Side-chain replacements in a minibinder against a chagasin domain protein

The target was a proteinase inhibitor I42 chagasin domain-containing protein from a Verrucomicrobiota bacterium, possibly a single domain of it. Its site consisted mainly of a short helical segment and a nearby loop.

Target sequence: MDCADPSRRLSNTCEDVAEYTFGVKDNGALVQVSRGAKVTIELNENPTTGYRWKISSIDEVFLLPEGDAFLSGDPKSPGAGGLRRFFFRAKGAGSTALTLINKRAWQSDDQAVGAFKLAIRILE

Starting sequence of the 76-residue binder: GLRIFLRMIESGPFDKKRDIRVLRRWFKEYIKAKGDDVDIEDKYDVFRDFVQFIRKAKSKEEIKKKFKGFMEVMEQ

Here is the predicted structure of the unmutated complex.
């Protein structure tokens, strides 16, 4: 019941935040999310090959990056790959786009072997 | 190994042939030490790609800037 108390909403100890997860099947899509939502992008990655996903294009008025993490698919099999998860907060209402590319650290961006693009409508 | 290579790049003249020769020697020892713990074909491909980057580099500063990324891949 304390989470429903209006006087305690400003202290935010019990806040509900919408969460959305998108992946390879959403590449090139237009999606809708709530303002304030947590947005996760999950992409397959095999970092032992040297190929890593990185943010290529973002507008931080609308989306605030909150880091990334890697989840190994099979810890007993080096090189088996896994999921790279990128975390964002939907800050500003409106329309924006996000692009990630898959490349080696010493390569230029035009040598990327993969791309992920997402158009995002952030609702009031 | 890789710490010594980085010191050599920082302290010496810009000499890509020497840098590649030293890195190839390190790579032979790396493969011997890792054995079945890594995907050998992946590591050969990474190594060849980084050597190509070195051959195109125009300064030791370019190589130094990217060497950390190479080390991180090889140490996974």
């Amino acid at each position: 019941m304390d989470c429903a108390d209006p006087s305690r909403r400003l202290s935010n100890t019990c806040e509900d935040v919408a969460e959305y997860t998108f992946g390879v099947k959403d590449n090139g899509a237009l999606v809708q999310v709530s303002r304030g939502a947590k947005v996760t992008i999950e992409l397959n990655e095999n970092p032992t090959t040297g190929y890593r996903w990185k943010i290529s294009s973002i507008d931080e008025v609308f989306l605030l990056p909150e880091g990334d993490a890697f989840l190994s698919g099979d810890p007993k099999s080096p090189g088996a790959g896994g999921l790279r998860r990128f975390f964002f907060r939907a800050k500003g209402a409106g329309s924006t786009a996000l692009t990630l590319i898959n490349k080696r650290a010493w390569q230029s961006d035009d040598q990327a072997v993969g791309a992920f693009k997402l158009a995002i409508r952030i609702l009031e | 190994g890789l710490r010594i290579f980085l010191r050599m790049i920082e302290s010496g003249p810009f000499d890509k042939k020497r840098d590649i020769r030293v890195l190839r020697r390190w790579f032979k020892e790396y493969i011997k030490a890792k054995g079945d713990d890594v995907d050998i074909e992946d590591k050969y491909d990474v190594f060849r790609d980084f050597v190509q980057f070195i051959r195109k580099a125009k300064s030791k500063e370019e190589i130094k800037k990217k060497f950390k990324g190479f080390m991180e891949v090889m140490e996974q």

In the starting model, the binder's third and fourth helices lay against the target's helical residues P47 to T49, the adjoining G50, and the loop from R104 to Q107. All structures and effects described here came from calculation, and none was measured experimentally. Each mutant was made from the running best, initially the starting design, and compared with it.

The first mutant was D45M+F50I+K66W. Binder D45 had formed a salt bridge with target R104, while F50 and K66 lay against target W106, and K66 also hydrogen-bonded to the backbone of target A105. The mutant was predicted to bind far more weakly. It could not be placed reliably on the target. Losing the charge pair and an aromatic contact may both have mattered, but the effects could not be separated.

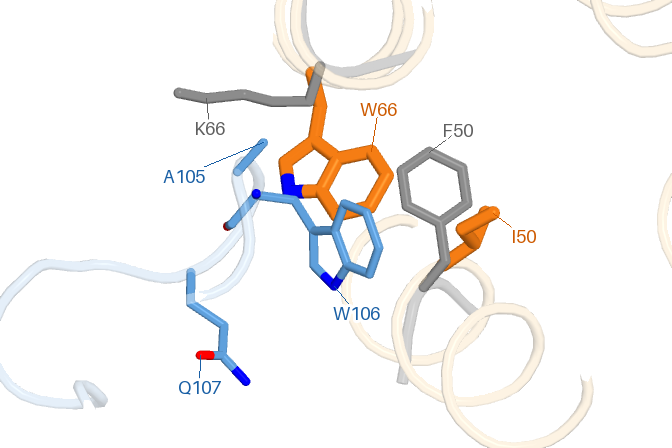
K66W and F50I on the earlier pose near target A105, W106 and Q107, with old side chains gray, new ones orange and target residues blue. These views use one predicted model apiece and draw its polar contacts as dashes; the text counts only contacts that most of the models share.

K66Y changed only the lysine beside target A105 and W106. Predicted affinity was essentially unchanged, and the replacement was not kept. Tyrosine packed against both residues without the backbone hydrogen bond; elsewhere, binder K43 lost its bond to target T48, and binder V73 its contact with W106. Packing by the ring may have offset these losses.

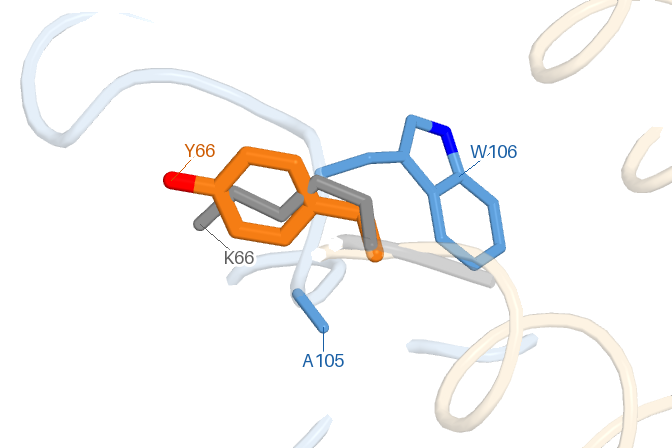
K66Y beside target A105 and W106.

In D49R+G69L+Q76K, the original aspartate had paired with target R104 and hydrogen-bonded to W106 and Q107, the glycine had grazed target A105 and W106, and the glutamine had rested on target P47. The calculation strongly disfavored this combination and gave no dependable arrangement. Placing a positive charge opposite R104 was a plausible cause, though it was not tested alone.

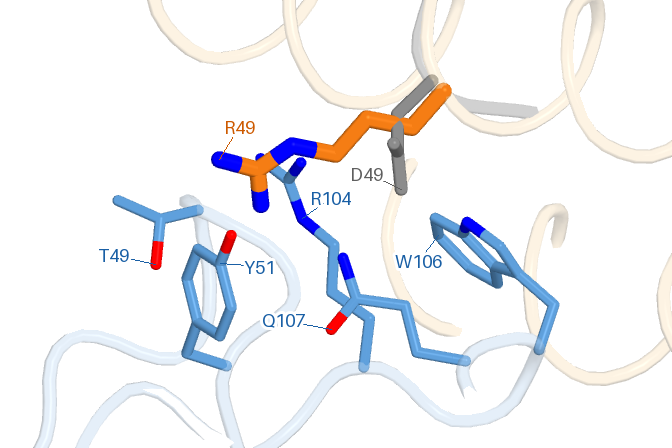
D49R on the earlier pose, with target R104, W106 and Q107.

K66R preserved the charge of the lysine that contacted target A105 and W106. Predicted affinity decreased sharply. The binder adopted another pose, with the arginine against target F62 and hydrogen-bonded to the backbone of target A93. Positive charge at this position was apparently insufficient to maintain the original fit.

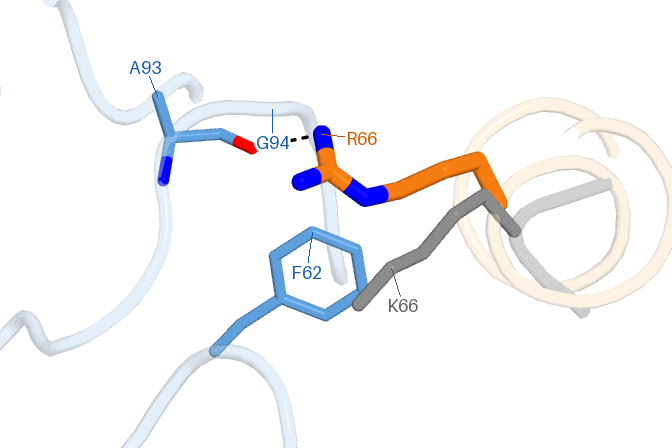
K66R near target F62, A93 and G94, with the old binder laid onto the new pose.

M71K altered a residue of the binder's fourth helix that had no persistent target contact. It was predicted to destabilize the complex greatly. The pose changed, yet the lysine also made no lasting contact, so the contacts did not explain the result.

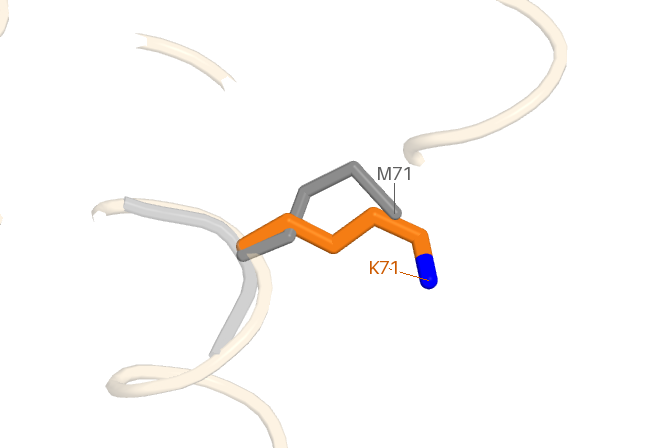
M71K, with the old binder laid onto the new pose and no target residue near enough to draw.

K43E+V46F+D49E lay along the third helix. Binder K43 had bonded to the backbone of target T48, V46 had packed against target T49 and W106, and D49 had engaged target R104, W106 and Q107. The mutant was predicted to bind much more weakly. No trustworthy pose emerged. The bulkier phenylalanine or longer glutamate may have upset a close fit, although the charge reversal could also have contributed.

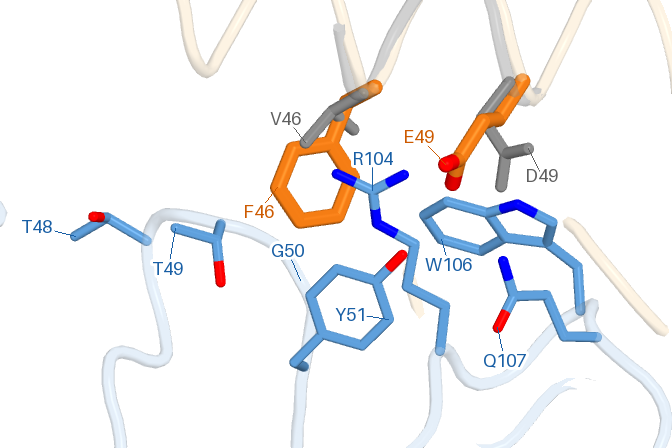
V46F and D49E on the earlier pose, near target T49, R104, W106 and Q107.

F50V+K66T+F70L shortened three binder side chains that had all touched target W106. Together they were predicted to be very harmful. The binder's placement became uncertain, perhaps because the smaller residues could no longer enclose the broad indole ring.

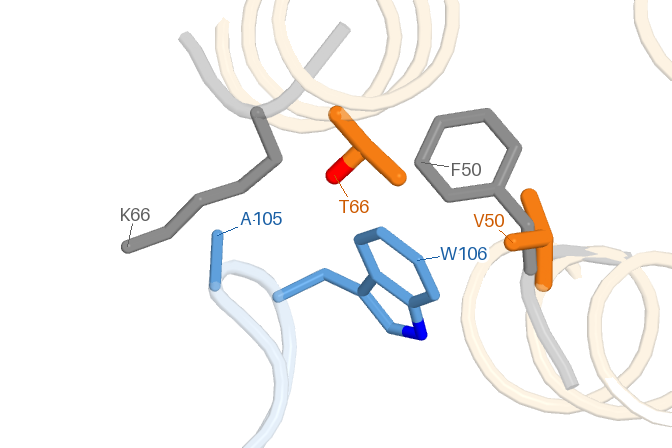
K66T and F50V on the earlier pose, beside target A105 and W106.

V73Y replaced a fourth-helix valine that had rested against target G50 and W106. It was heavily disfavored by the calculation, which found no convincing complex. Because glycine has no side chain, the valine lay close to the target backbone, where a tyrosine probably lacked room.

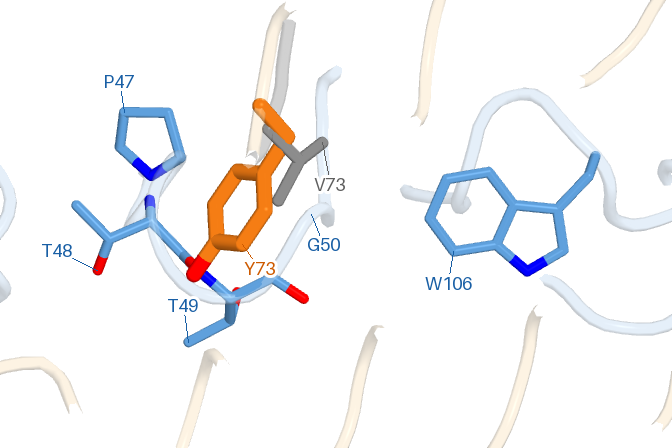
V73Y on the earlier pose, with target P47 to G50 and W106.

F70Y added a hydroxyl to a binder ring that had packed against target W106. Predicted affinity fell steeply, and no reliable pose remained. The hydroxyl may have crowded its neighbors or been buried without a hydrogen-bonding partner.

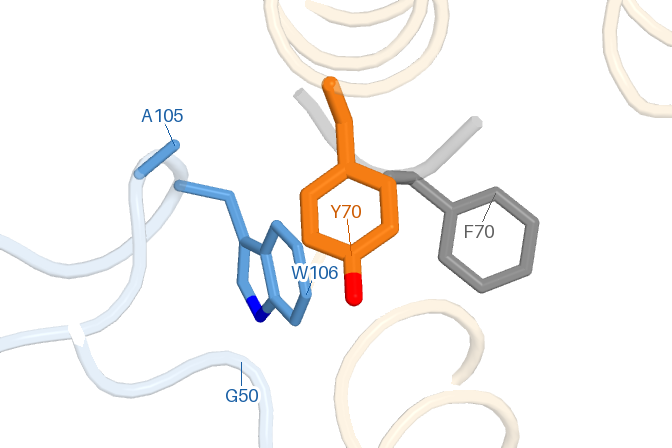
F70Y on the earlier pose, near target G50, A105 and W106.

In F53L+V73I+Q76I, the phenylalanine had contacted target W106, the valine target G50 and W106, and the terminal glutamine target P47. The set was predicted to destabilize the complex severely. Its geometry was unresolved. All the new residues were hydrophobic, suggesting that nonpolar character without the appropriate shape was insufficient, but none could be singled out.

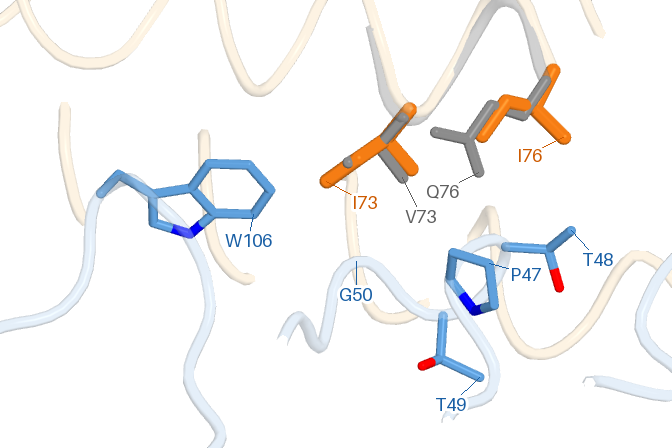
V73I and Q76I on the earlier pose, with target P47 to G50 and W106.

D42R reversed the charge of a third-helix residue lying against target T49. This mutant was predicted to bind far more weakly and had no well-defined position on the target. A long, positive side chain may have been ill suited to the approach to the helical segment.

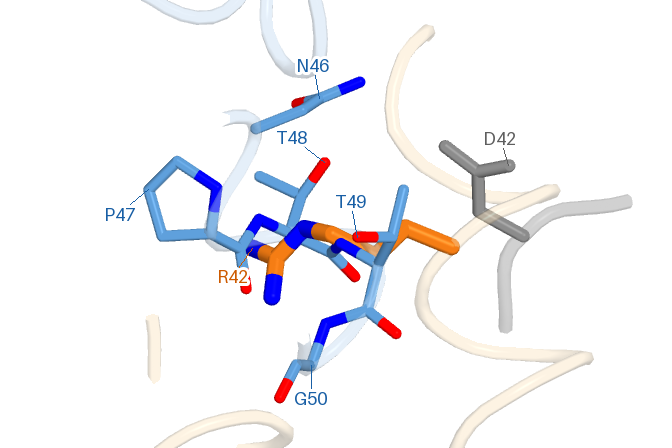
D42R on the earlier pose, alongside target N46 to G50.

G69A added a methyl group where the binder's fourth helix only brushed target A105 and W106. Predicted affinity increased, and the mutant became the running best. The alanine itself still made only marginal contact. However, binder K66 gained packing against A105, and binder Q76 left target P47 to pack against T48 and bond to its backbone. Alanine favors helices more than glycine does, so it may have acted indirectly by steadying this helix.

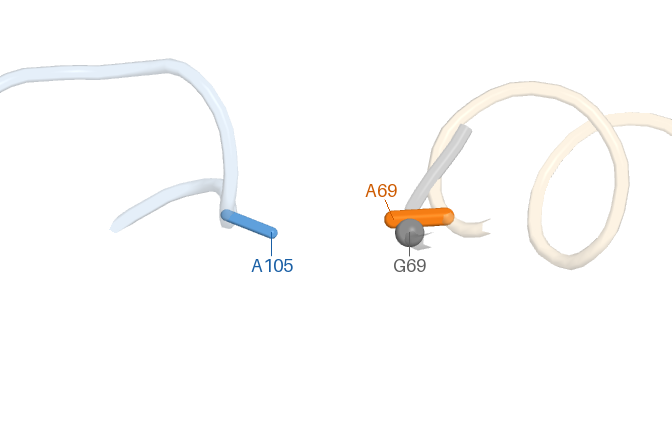
G69A beside target A105.

With A69 in place, the next mutant was F50Y+K64L+K66Y. Binder F50 had touched target W106, K66 had contacted target A105 and W106, and K64 had no regular partner on the target. The calculation strongly disfavored the mutant. In a different pose, binder Y50 skimmed target P47 and T48, while binder Y66 met target P78. Since K66Y alone had been neutral earlier, suspicion fell on the new hydroxyl at position 50, although K64L was not excluded.

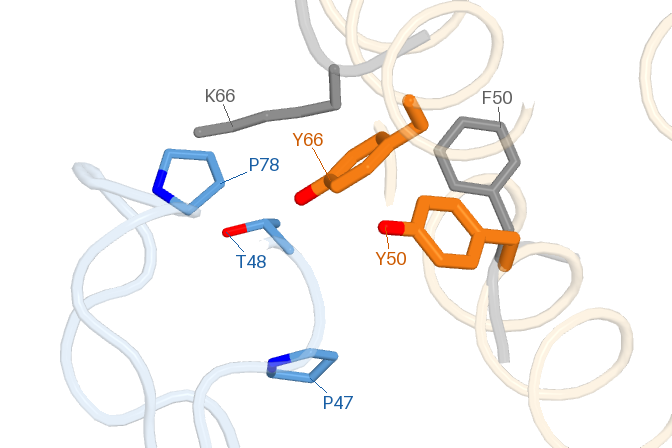
K66Y and F50Y near target P47, T48 and P78, with the old binder laid onto the new pose.

F53H exchanged a phenyl ring lying against target W106 for an imidazole. The replacement was predicted to be highly harmful, leaving no credible binding arrangement. The smaller, more polar ring probably covered the tryptophan less effectively.

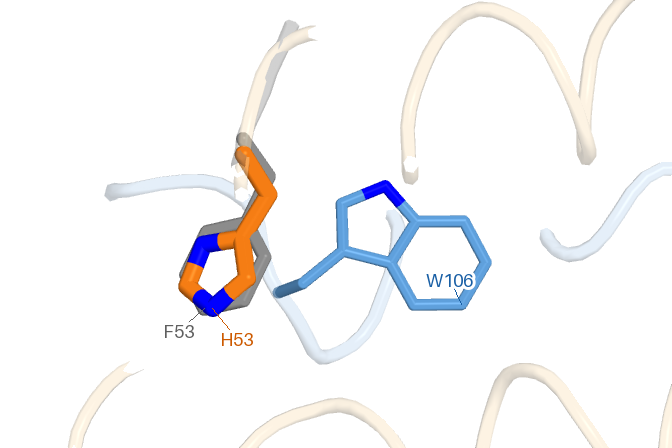
F53H on the earlier pose, beside target W106.

D39T+D42N+K66Y removed three charges from the binder. In the running best, D39 had no consistent target contact, D42 only grazed target T49, and K66 packed against target A105 and W106 while bonding to the A105 backbone. The mutant was predicted to bind more tightly, and all three replacements were carried forward. Binder T39 now packed against target T48, binder N42 hydrogen-bonded to T48 and lay against both T48 and T49, and binder Y66 covered A105 and W106. Binder Q76 regained target P47, although it and K43 lost their bonds to the T48 backbone, and binder V73 lost contact with W106. The new contacts around T48 offered a likely explanation, given the earlier neutrality of K66Y, but no replacement was isolated in this background.

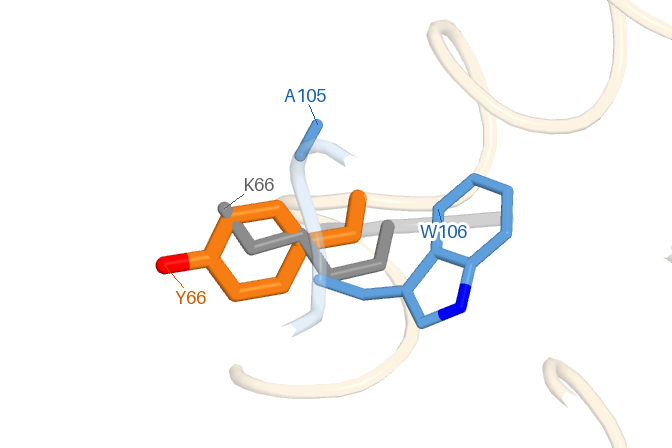
K66Y with target A105 and W106.

R48K+I63V+M71K changed three helical binder residues, none in sustained contact with the target. The combination was predicted to be harmless but offered no gain, and the running best was retained. The new residues likewise formed no lasting contacts. The earlier penalty for M71K thus seemed to depend on the surrounding sequence.

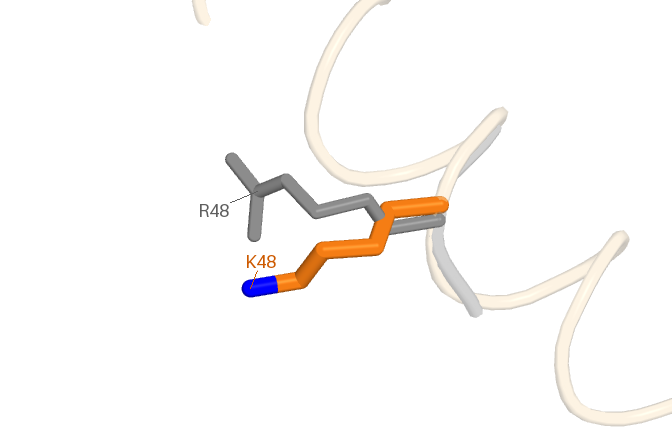
R48K, with no target residue near enough to draw.

In K43P+F53Y+A69D, the lysine had packed against target T48, the phenylalanine against target W106, and the alanine had lightly touched target A105 and W106. Predicted affinity decreased greatly. The pose shifted: the proline had no stable contact, the tyrosine touched target W106, Q107 and Q111 and hydrogen-bonded to Q111, and the aspartate pressed against A105 and W106. Binder I40 and E41 reached T48 and binder V73 regained W106, but T39 lost its packing on T48, and N42 lost its bond to T48 and its contact with T49. Proline may have distorted the third helix, or the polar groups near W106 may have been costly to bury.

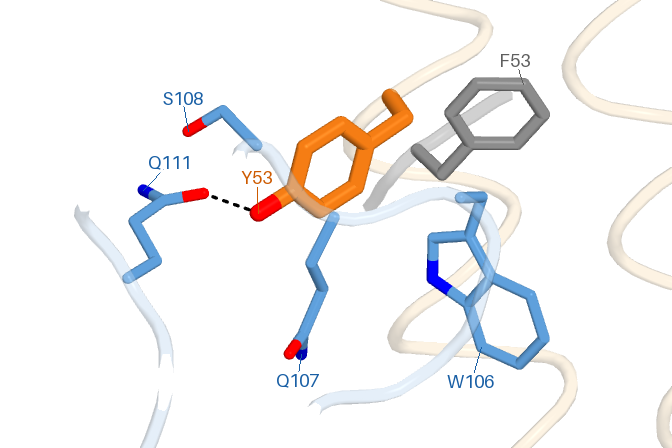
F53Y among target W106, Q107, S108 and Q111.

The best design overall carried D39T+D42N+K66Y+G69A. It was predicted to bind far more tightly than the starting design, and its interface was modelled with confidence.

Final sequence: GLRIFLRMIESGPFDKKRDIRVLRRWFKEYIKAKGDDVTIENKYDVFRDFVQFIRKAKSKEEIKKYFKAFMEVMEQ

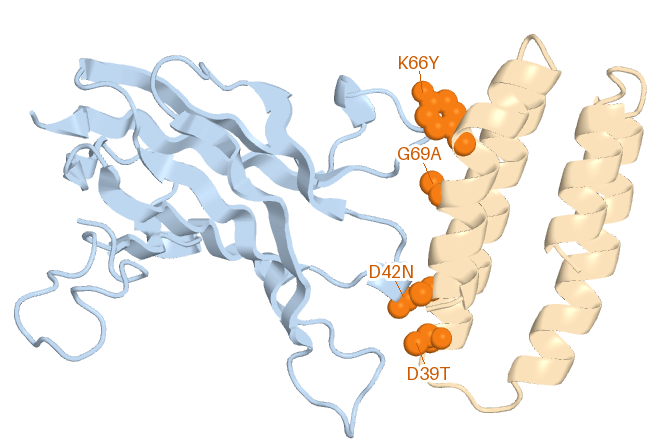
The final complex, with the target pale blue, the binder pale orange and side chains differing from the start as orange spheres.

The predictions favored a binder that surrounded target W106 with closely fitted nonpolar side chains: valine at 46 and phenylalanines at 50, 53 and 70, with a small valine at 73 against target G50. Beside this patch they favored keeping binder D45 and D49 paired with target R104, with D49 also bonding to W106 and Q107, although these aspartates, like V46 and F50, were changed only in combinations. Binder position 66 accepted lysine or tyrosine, and alanine was preferred to glycine at 69. Opposite target T48 and T49, the favored combination placed compact, neutral, polar residues, threonine at 39 and asparagine at 42.

The calculations argued against more polar rings at binder positions 53 and 70, a large aromatic residue at 73, and arginine at 42 or 66. On the weaker evidence of combined replacements, they also discouraged shrinking the side chains around target W106, facing target R104 with a positive charge, and putting proline within the binder's third helix.